How can a binder grip a helical surface where greasy side chains lie among charged ones? Covering hydrocarbon is generally favorable, but a charge stripped of its water needs a new partner. That is the problem posed by this site on an F-BAR domain-containing protein from teleost fish, and the binder facing it is a 118-residue nanobody. Nothing here is measured: all structures and outcomes are predictions.

Target sequence: MDWGTDLWKYVKFVKERTEVEQNYAKQLRNLTKKYSPKRGSKEEQECRFSSHQSFMDILNEVNDYAGQREVIAENMILTICLELSKYLQDLKQERKTVREGNQGG

Starting nanobody: EVQLVESGGGLVQPGGSLRLSCAASGYPLILANVGWYRQAPGKGREFVAAINYLDKINYADSVKGRFTISRDNSKNTVYLQMNSLRAEDTAVYYCAAARALSSSYDYWGQGTQVTVSS

Predicted starting complex, target first:
């Protein structure tokens, strides 16, 4: 990928998108925690509600989804890390080639 | 392997200026949380300044207004511009880095000595 002068705009966008995903995941985890029963609470001990297990399943599914957002954020950072590492390596090579008077390429 | 190399330390008179550099290899610093720490003889390591991967900058109260942290992405280098230096700024200055999304500074340079003396 050759970004030219837009590389740093792209990097900034990905970094900001990563923060959005991390904040979303954090808010989802806080939400599930808010509605999760505490150990030994009345809600944990009540066996009368046929929907209690279904609600716990919903909370677990939301928490799993939050984990997926965290993975997305990590993958976006890894992807641009690889691209930036290549760019920095390419930049070093271009400067070396110019300094040695070799204009090939 | 991530490596950090500090440079730019030295002897300077009170009121003088120095610019420290932290050059990195093995990881792009635009995706890092980078901090400067200092350690005077017989003292613990003290936070000085940091720039995180979202470009948020923080300074210790003792250096606000005198020190400026910045990053040059094409050189993969973070700088600490130190102005109005005082004797109490005398220390070994360390550059430290954490990868994006990490809260742990896992990579440290070997340090550069700054001495402020008449």
């Amino acid at each position: 990928m050759d970004w030219g002068t837009d590389l740093w705009k792209y990097v900034k966008f990905v970094k900001e998108r990563t923060e959005v995903e991390q904040n979303y995941a954090k808010q989802l985890r806080n939400l599930t925690k808010k509605y999760s029963p505490k150990r030994g609470s009345k809600e944990e001990q009540e066996c009368r509600f046929s929907s209690h297990q279904s609600f716990m399943d919903i909370l677990n599914e939301v928490n799993d989804y939050a984990g997926q957002r965290e993975v997305i954020a990590e993958n976006m950072i890894l992807t641009i890390c690889l691209e930036l590492s290549k760019y920095l390596q390419d930049l070093k090579q271009e400067r070396k080639t110019v300094r040695e008077g070799n204009q090939g390429g | 392997e991530v490596q950090l190399v500090e440079s730019g330390g030295g002897l300077v008179q009170p009121g003088g200026s120095l610019r420290l550099s932290c050059a990195a290899s093995g990881y792009p610093l635009i995706l890092a949380n980078v901090g400067w720490y200092r350690q005077a003889p017989g003292k613990g390591r003290e936070f000085v300044a940091a720039i995180n991967y979202l470009d948020k900058i923080n300074y210790a109260d003792s250096v606000k207004g005198r020190f400026t942290i910045s990053r040059d992405n094409s050189k993969n280098t973070v700088y600490l511009q130190m102005n109005s230096l005082r004797a109490e700024d005398t220390a070994v200055y360390y550059c430290a880095a954490a990868r994006a999304l990490s809260s742990s500074y896992d990579y440290w340079g070997q340090g550069t000595q700054v001495t402020v003396s008449s």

Residues are numbered sequentially along each chain, not by an antibody scheme. Each round tests a mutation against the working design, the best so far. The starting nanobody has no reliably modelled position on the target.

Does I30V make this nanobody a better binder? Yes, it is predicted to be far better. A defined complex emerges, with Val30 of CDR1 resting against target Val11 and hydrogen bonding through its backbone to target Lys15. Valine is isoleucine less one carbon, so it may fit where the larger residue crowds. I30V enters the working design.

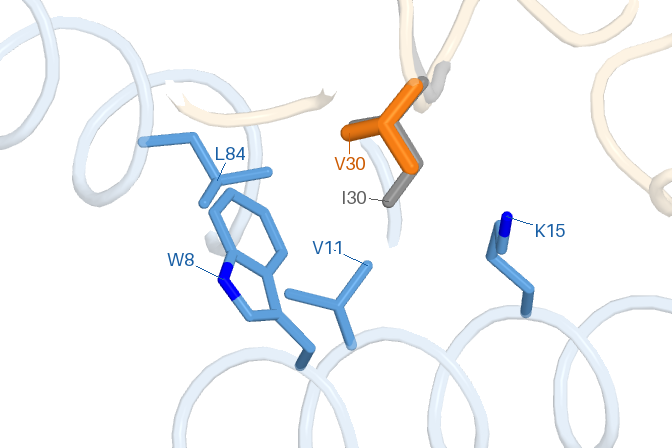
I30V, with the old side chain in gray, the new in orange, and target Trp8, Val11, Lys15 and Leu84 in blue. These views use one predicted model apiece and draw its polar contacts as dashes; the text goes by what most predictions agree on, which may be fewer bonds.

Does Y27W make the nanobody a weaker binder of the target? Yes, weaker in the prediction. In CDR1, tyrosine and tryptophan both lie against target Cys81. The larger ring finds no new partner, though the contacts do not explain the decline. Tyr27 stays.

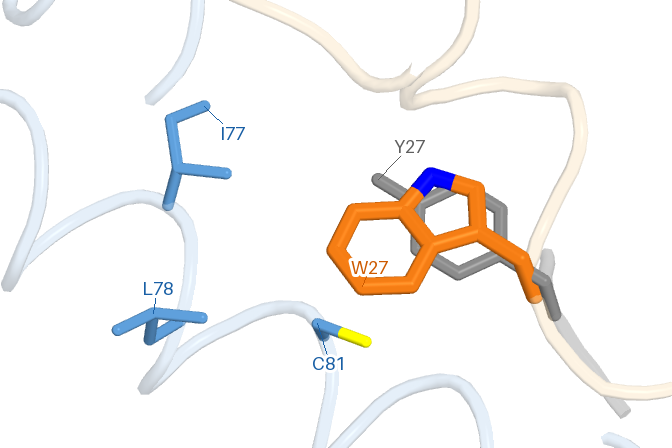
Y27W beside target Ile77, Leu78 and Cys81.

Would Y27I be a step backward? Yes, predicted binding worsens sharply. With the ring that lay on target Cys81 gone, the nanobody can no longer be placed reliably. A branched aliphatic group seems a poor substitute for a flat aromatic face.

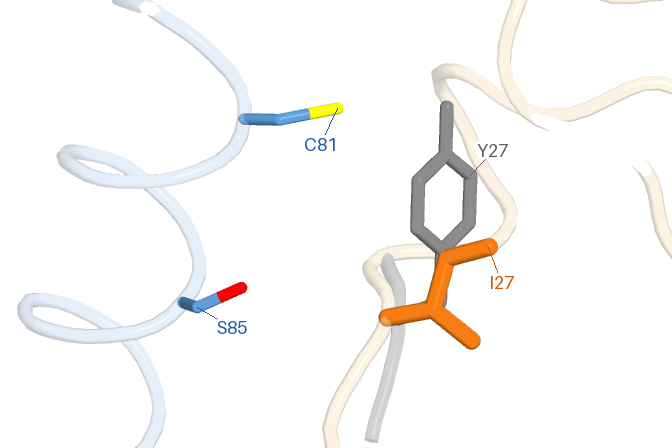
Y27I with target Cys81 and Ser85.

What is the expected affinity change for the Y27L variant? A decrease. Leu27 leaves target Cys81 and only grazes Ser85. Binder Arg99 gains contact with target Leu78 and Cys81, but binder Tyr53 and Leu54 lose their packing on target Lys15, and Asp55 its salt bridge. Tyr27, which is retained, may help orient the whole nanobody.

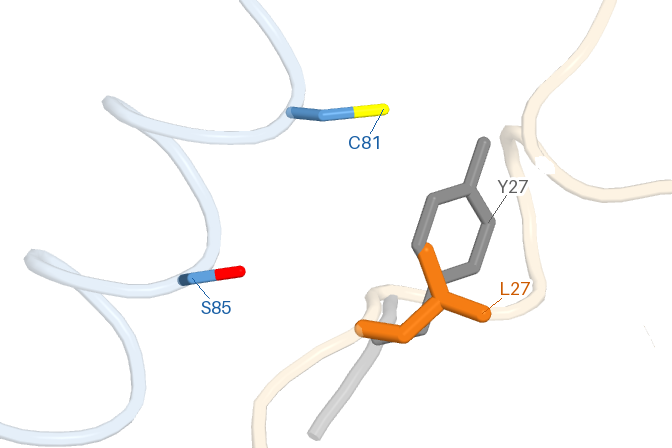
Y27L near target Cys81 and Ser85.

Does L101G make a better binder? No, a far worse one is predicted. Leu101 in CDR3 covers target Gln22, Ala73, Glu74 and Ile77, whereas the glycine variant yields no convincing complex. Both the lost side chain and a floppier loop could contribute. Leu101 remains.

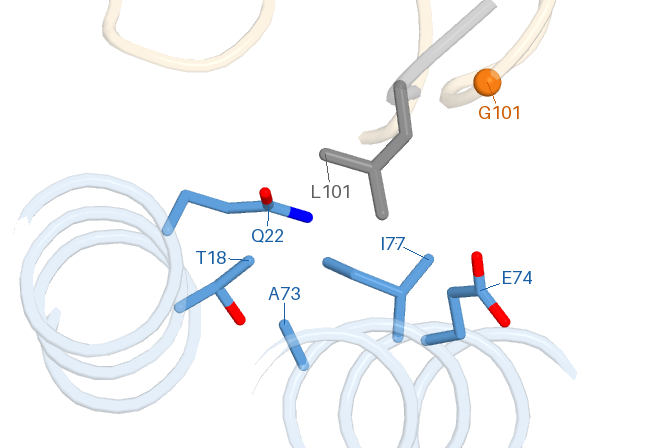
L101G laid onto the earlier design's pose, with target Gln22, Ala73, Glu74 and Ile77.

Does A100Y weaken binding to the target? No, it is predicted to strengthen it. Ala100 in CDR3 touches only target Ile77, while tyrosine also reaches Glu74 and hydrogen bonds to Gln22. Binder Leu31 and Tyr53 now meet Ile77 too, and Tyr53 hydrogen bonds to target Thr18. A ring with a polar tip appears to suit this mixed surface. A100Y is carried forward.

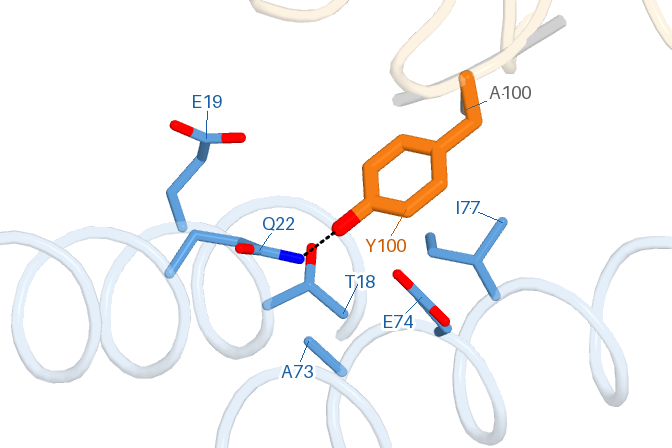
A100Y among target Thr18, Gln22, Glu74 and Ile77.

Would Y53K be a step backward? No, a predicted step forward. This CDR2 position keeps its backbone hydrogen bond to target Lys15 but gives up the Thr18 bond and its packing on Lys15 and Ile77. Binder Leu31 also loses Ile77. Meanwhile, binder Tyr100 leaves target Gln22 and Glu74 to lie against Lys15 and Thr18, hydrogen bonding to the Lys15 backbone. Since lysine adds no contact itself, the benefit may come from making room for Tyr100. Y53K joins the working design.

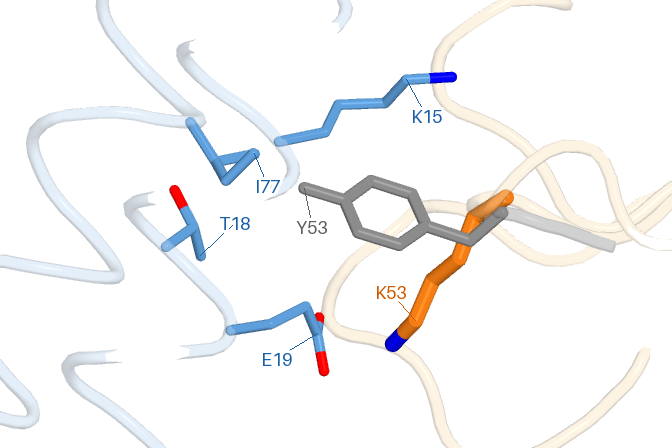
Y53K with target Lys15, Thr18, Glu19 and Ile77.

What affinity change is expected for L101F? None to speak of. Leu101 now contacts target Glu74, Ile77 and Leu78, and phenylalanine trades Leu78 for Thr18 and Gln22. Either bulky hydrophobic residue apparently serves, and leucine stays.

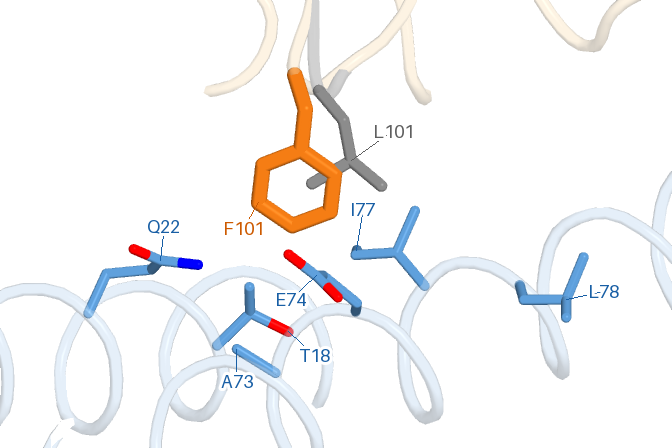
L101F amid target Thr18, Gln22, Glu74, Ile77 and Leu78.

Does Y100A make this nanobody a better binder? No, a worse one by prediction. Alanine still touches target Ile77 but loses tyrosine's packing on Lys15 and Thr18 and its hydrogen bonds to Glu19 and the Lys15 backbone. Tyrosine's reach across the site seems to matter, and it is kept.

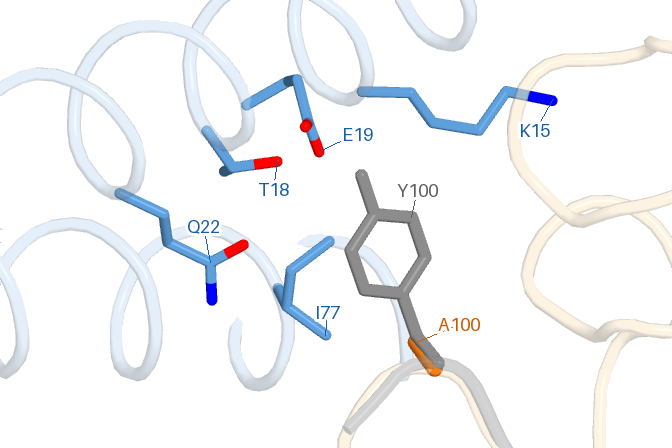
Y100A facing target Lys15, Thr18, Glu19 and Ile77.

Does L54M make a weaker binder? No, modelled binding is essentially unchanged. Leu54 in CDR2 leans on target Glu19, and methionine extends to Lys15 and Glu16 as well. Extra contact with flexible, charged side chains may be worth little. The working design keeps leucine.

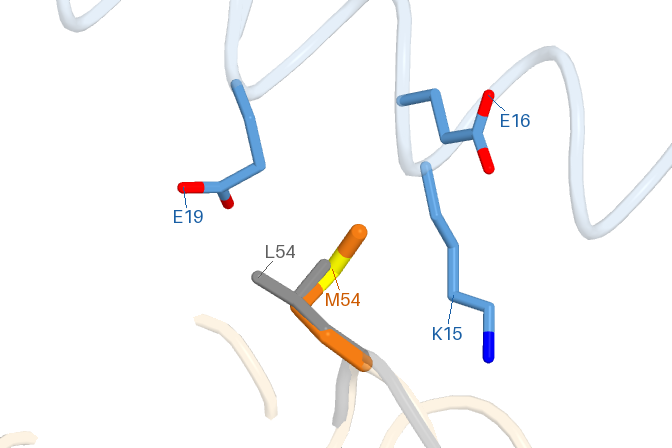
L54M alongside target Lys15, Glu16 and Glu19.

Would L31W be a step backward? Yes, computed binding worsens greatly. Leu31 of CDR1 nestles among target Lys15, Ile80, Cys81 and Leu84, but with tryptophan no dependable binding arrangement is found. The double ring is probably too large for this mostly hydrophobic hollow, and the mutation is dropped.

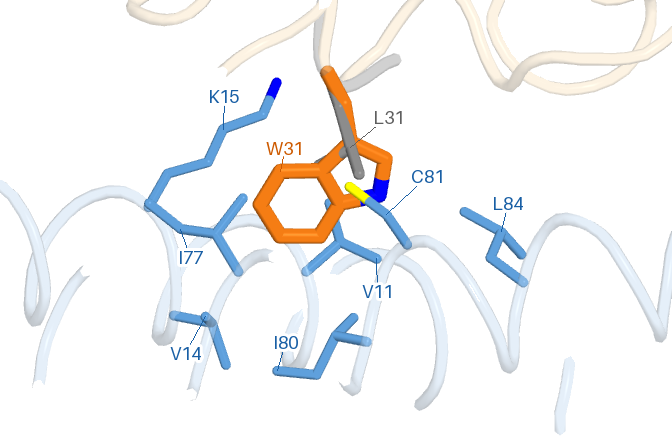
L31W among target Lys15, Ile80, Cys81 and Leu84.

What is the expected affinity change for D55I? A large decrease. Asp55 in CDR2 forms a salt bridge with target Lys15, and the isoleucine variant has no well-defined placement. Hydrocarbon cannot compensate the lysine's charge, which plausibly makes covering it costly. Asp55 stays.

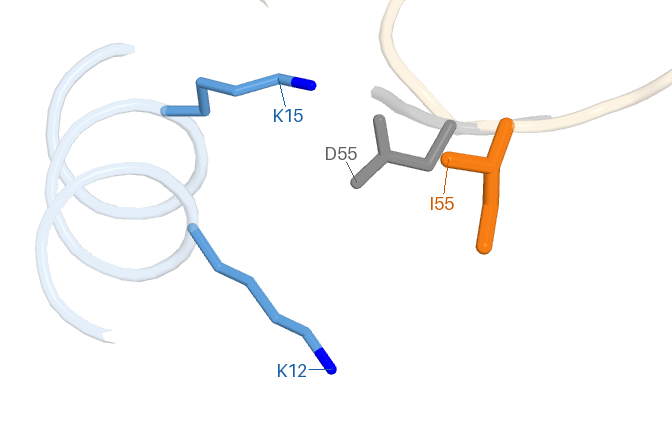
D55I next to target Lys12 and Lys15.

Does Y100E improve the binder? No, it is predicted to bind far worse. Of tyrosine's partners, glutamate retains only target Ile77, and binder Leu101 loses its hold on Glu74 and Ile77. A negative charge may be unwelcome near target Glu19 and Glu74. The mutation is discarded.

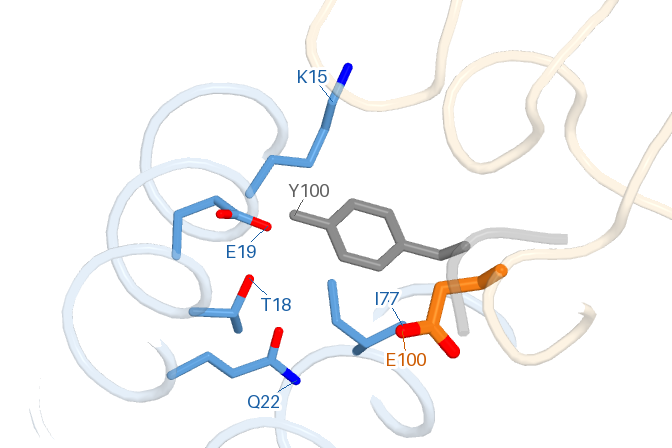
Y100E with target Lys15, Thr18, Glu19 and Ile77.

Does L54I make the nanobody a weaker binder? No, predicted binding is about the same. Isoleucine rests on target Glu19 just as leucine does, again suggesting that exact shape matters little here. Leu54 is retained.

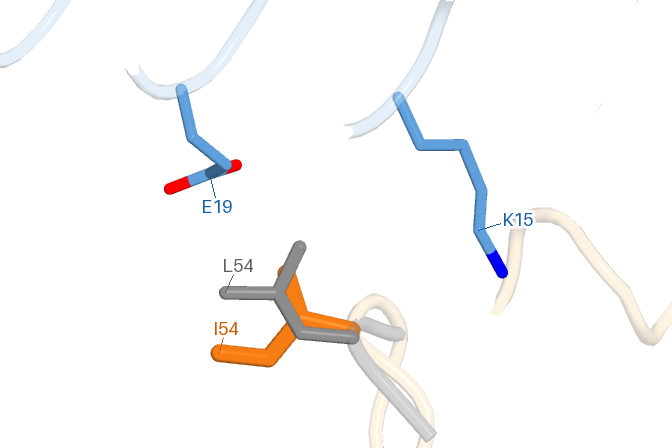
L54I beside target Lys15 and Glu19.

Would D55Y be a step backward? Yes, modelled binding worsens. Tyrosine lies against target Lys12 and Lys15 and replaces the Lys15 salt bridge with a hydrogen bond, while binder Leu101 slips off target Ile77. A neutral polar partner seems to satisfy the lysine better than isoleucine does, but less well than aspartate, which remains.

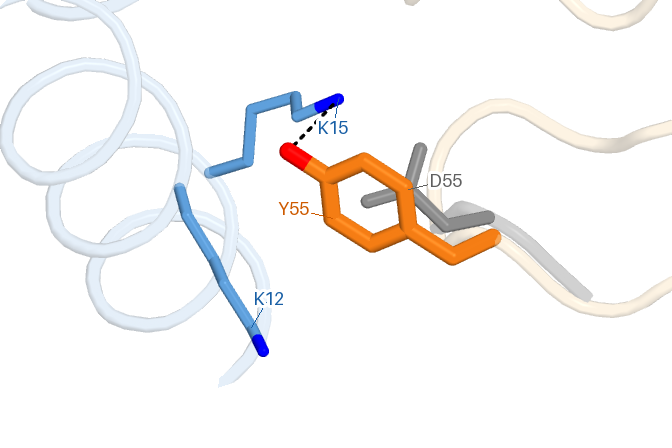
D55Y near target Lys12 and Lys15.

What affinity change is expected for Y100N? A steep decrease. Asparagine keeps target Ile77 but loses Lys15, Thr18 and Glu19. Alanine does the same at a smaller cost, so contacts alone do not explain the difference. Asparagine, like glutamate, may bury a polar group without a partner. Tyr100 stays.

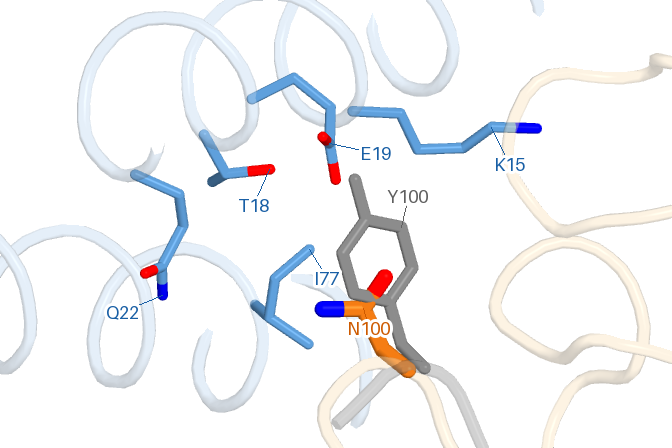
Y100N facing target Lys15, Thr18, Glu19 and Ile77.

The best design overall is I30V+Y53K+A100Y, which has a confidently modelled interface and is predicted to bind far better than the starting nanobody.

Final sequence: EVQLVESGGGLVQPGGSLRLSCAASGYPLVLANVGWYRQAPGKGREFVAAINKLDKINYADSVKGRFTISRDNSKNTVYLQMNSLRAEDTAVYYCAAARYLSSSYDYWGQGTQVTVSS

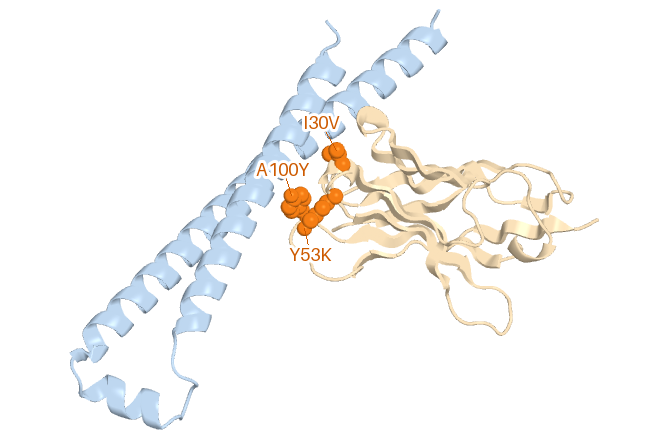
The whole final complex, with the target in pale blue, the binder in pale orange and the side chains of I30V+Y53K+A100Y as orange spheres.

The predictions favor a binder that surrounds target Lys15 while covering the neighboring hydrophobic stretch from Ile77 to Leu84. That lysine takes a salt bridge from binder Asp55 and hydrogen bonds from the backbones of Val30 and Lys53, which may offset the like charge of framework Arg71 nearby. Framework Asn73 and Asn76 extend the interface to target Trp8 and Leu88, respectively.

In the binder's CDR1, the predictions favor closely fitted side chains: tyrosine at 27, compact valine at 30 and leucine at 31. In CDR2, they prefer a negative charge at 55 and lysine over tyrosine at 53, at least alongside Tyr100, while 54 accepts leucine, isoleucine or methionine. In CDR3, they favor tyrosine at 100, which combines packing with hydrogen bonding, and a substantial hydrophobic residue, leucine or phenylalanine, at 101. The changes to avoid, by the same predictions, are aliphatic residues or tryptophan at 27, extra bulk at 30 or 31, loss of the charge at 55, alanine or smaller polar and acidic residues at 100, and glycine at 101.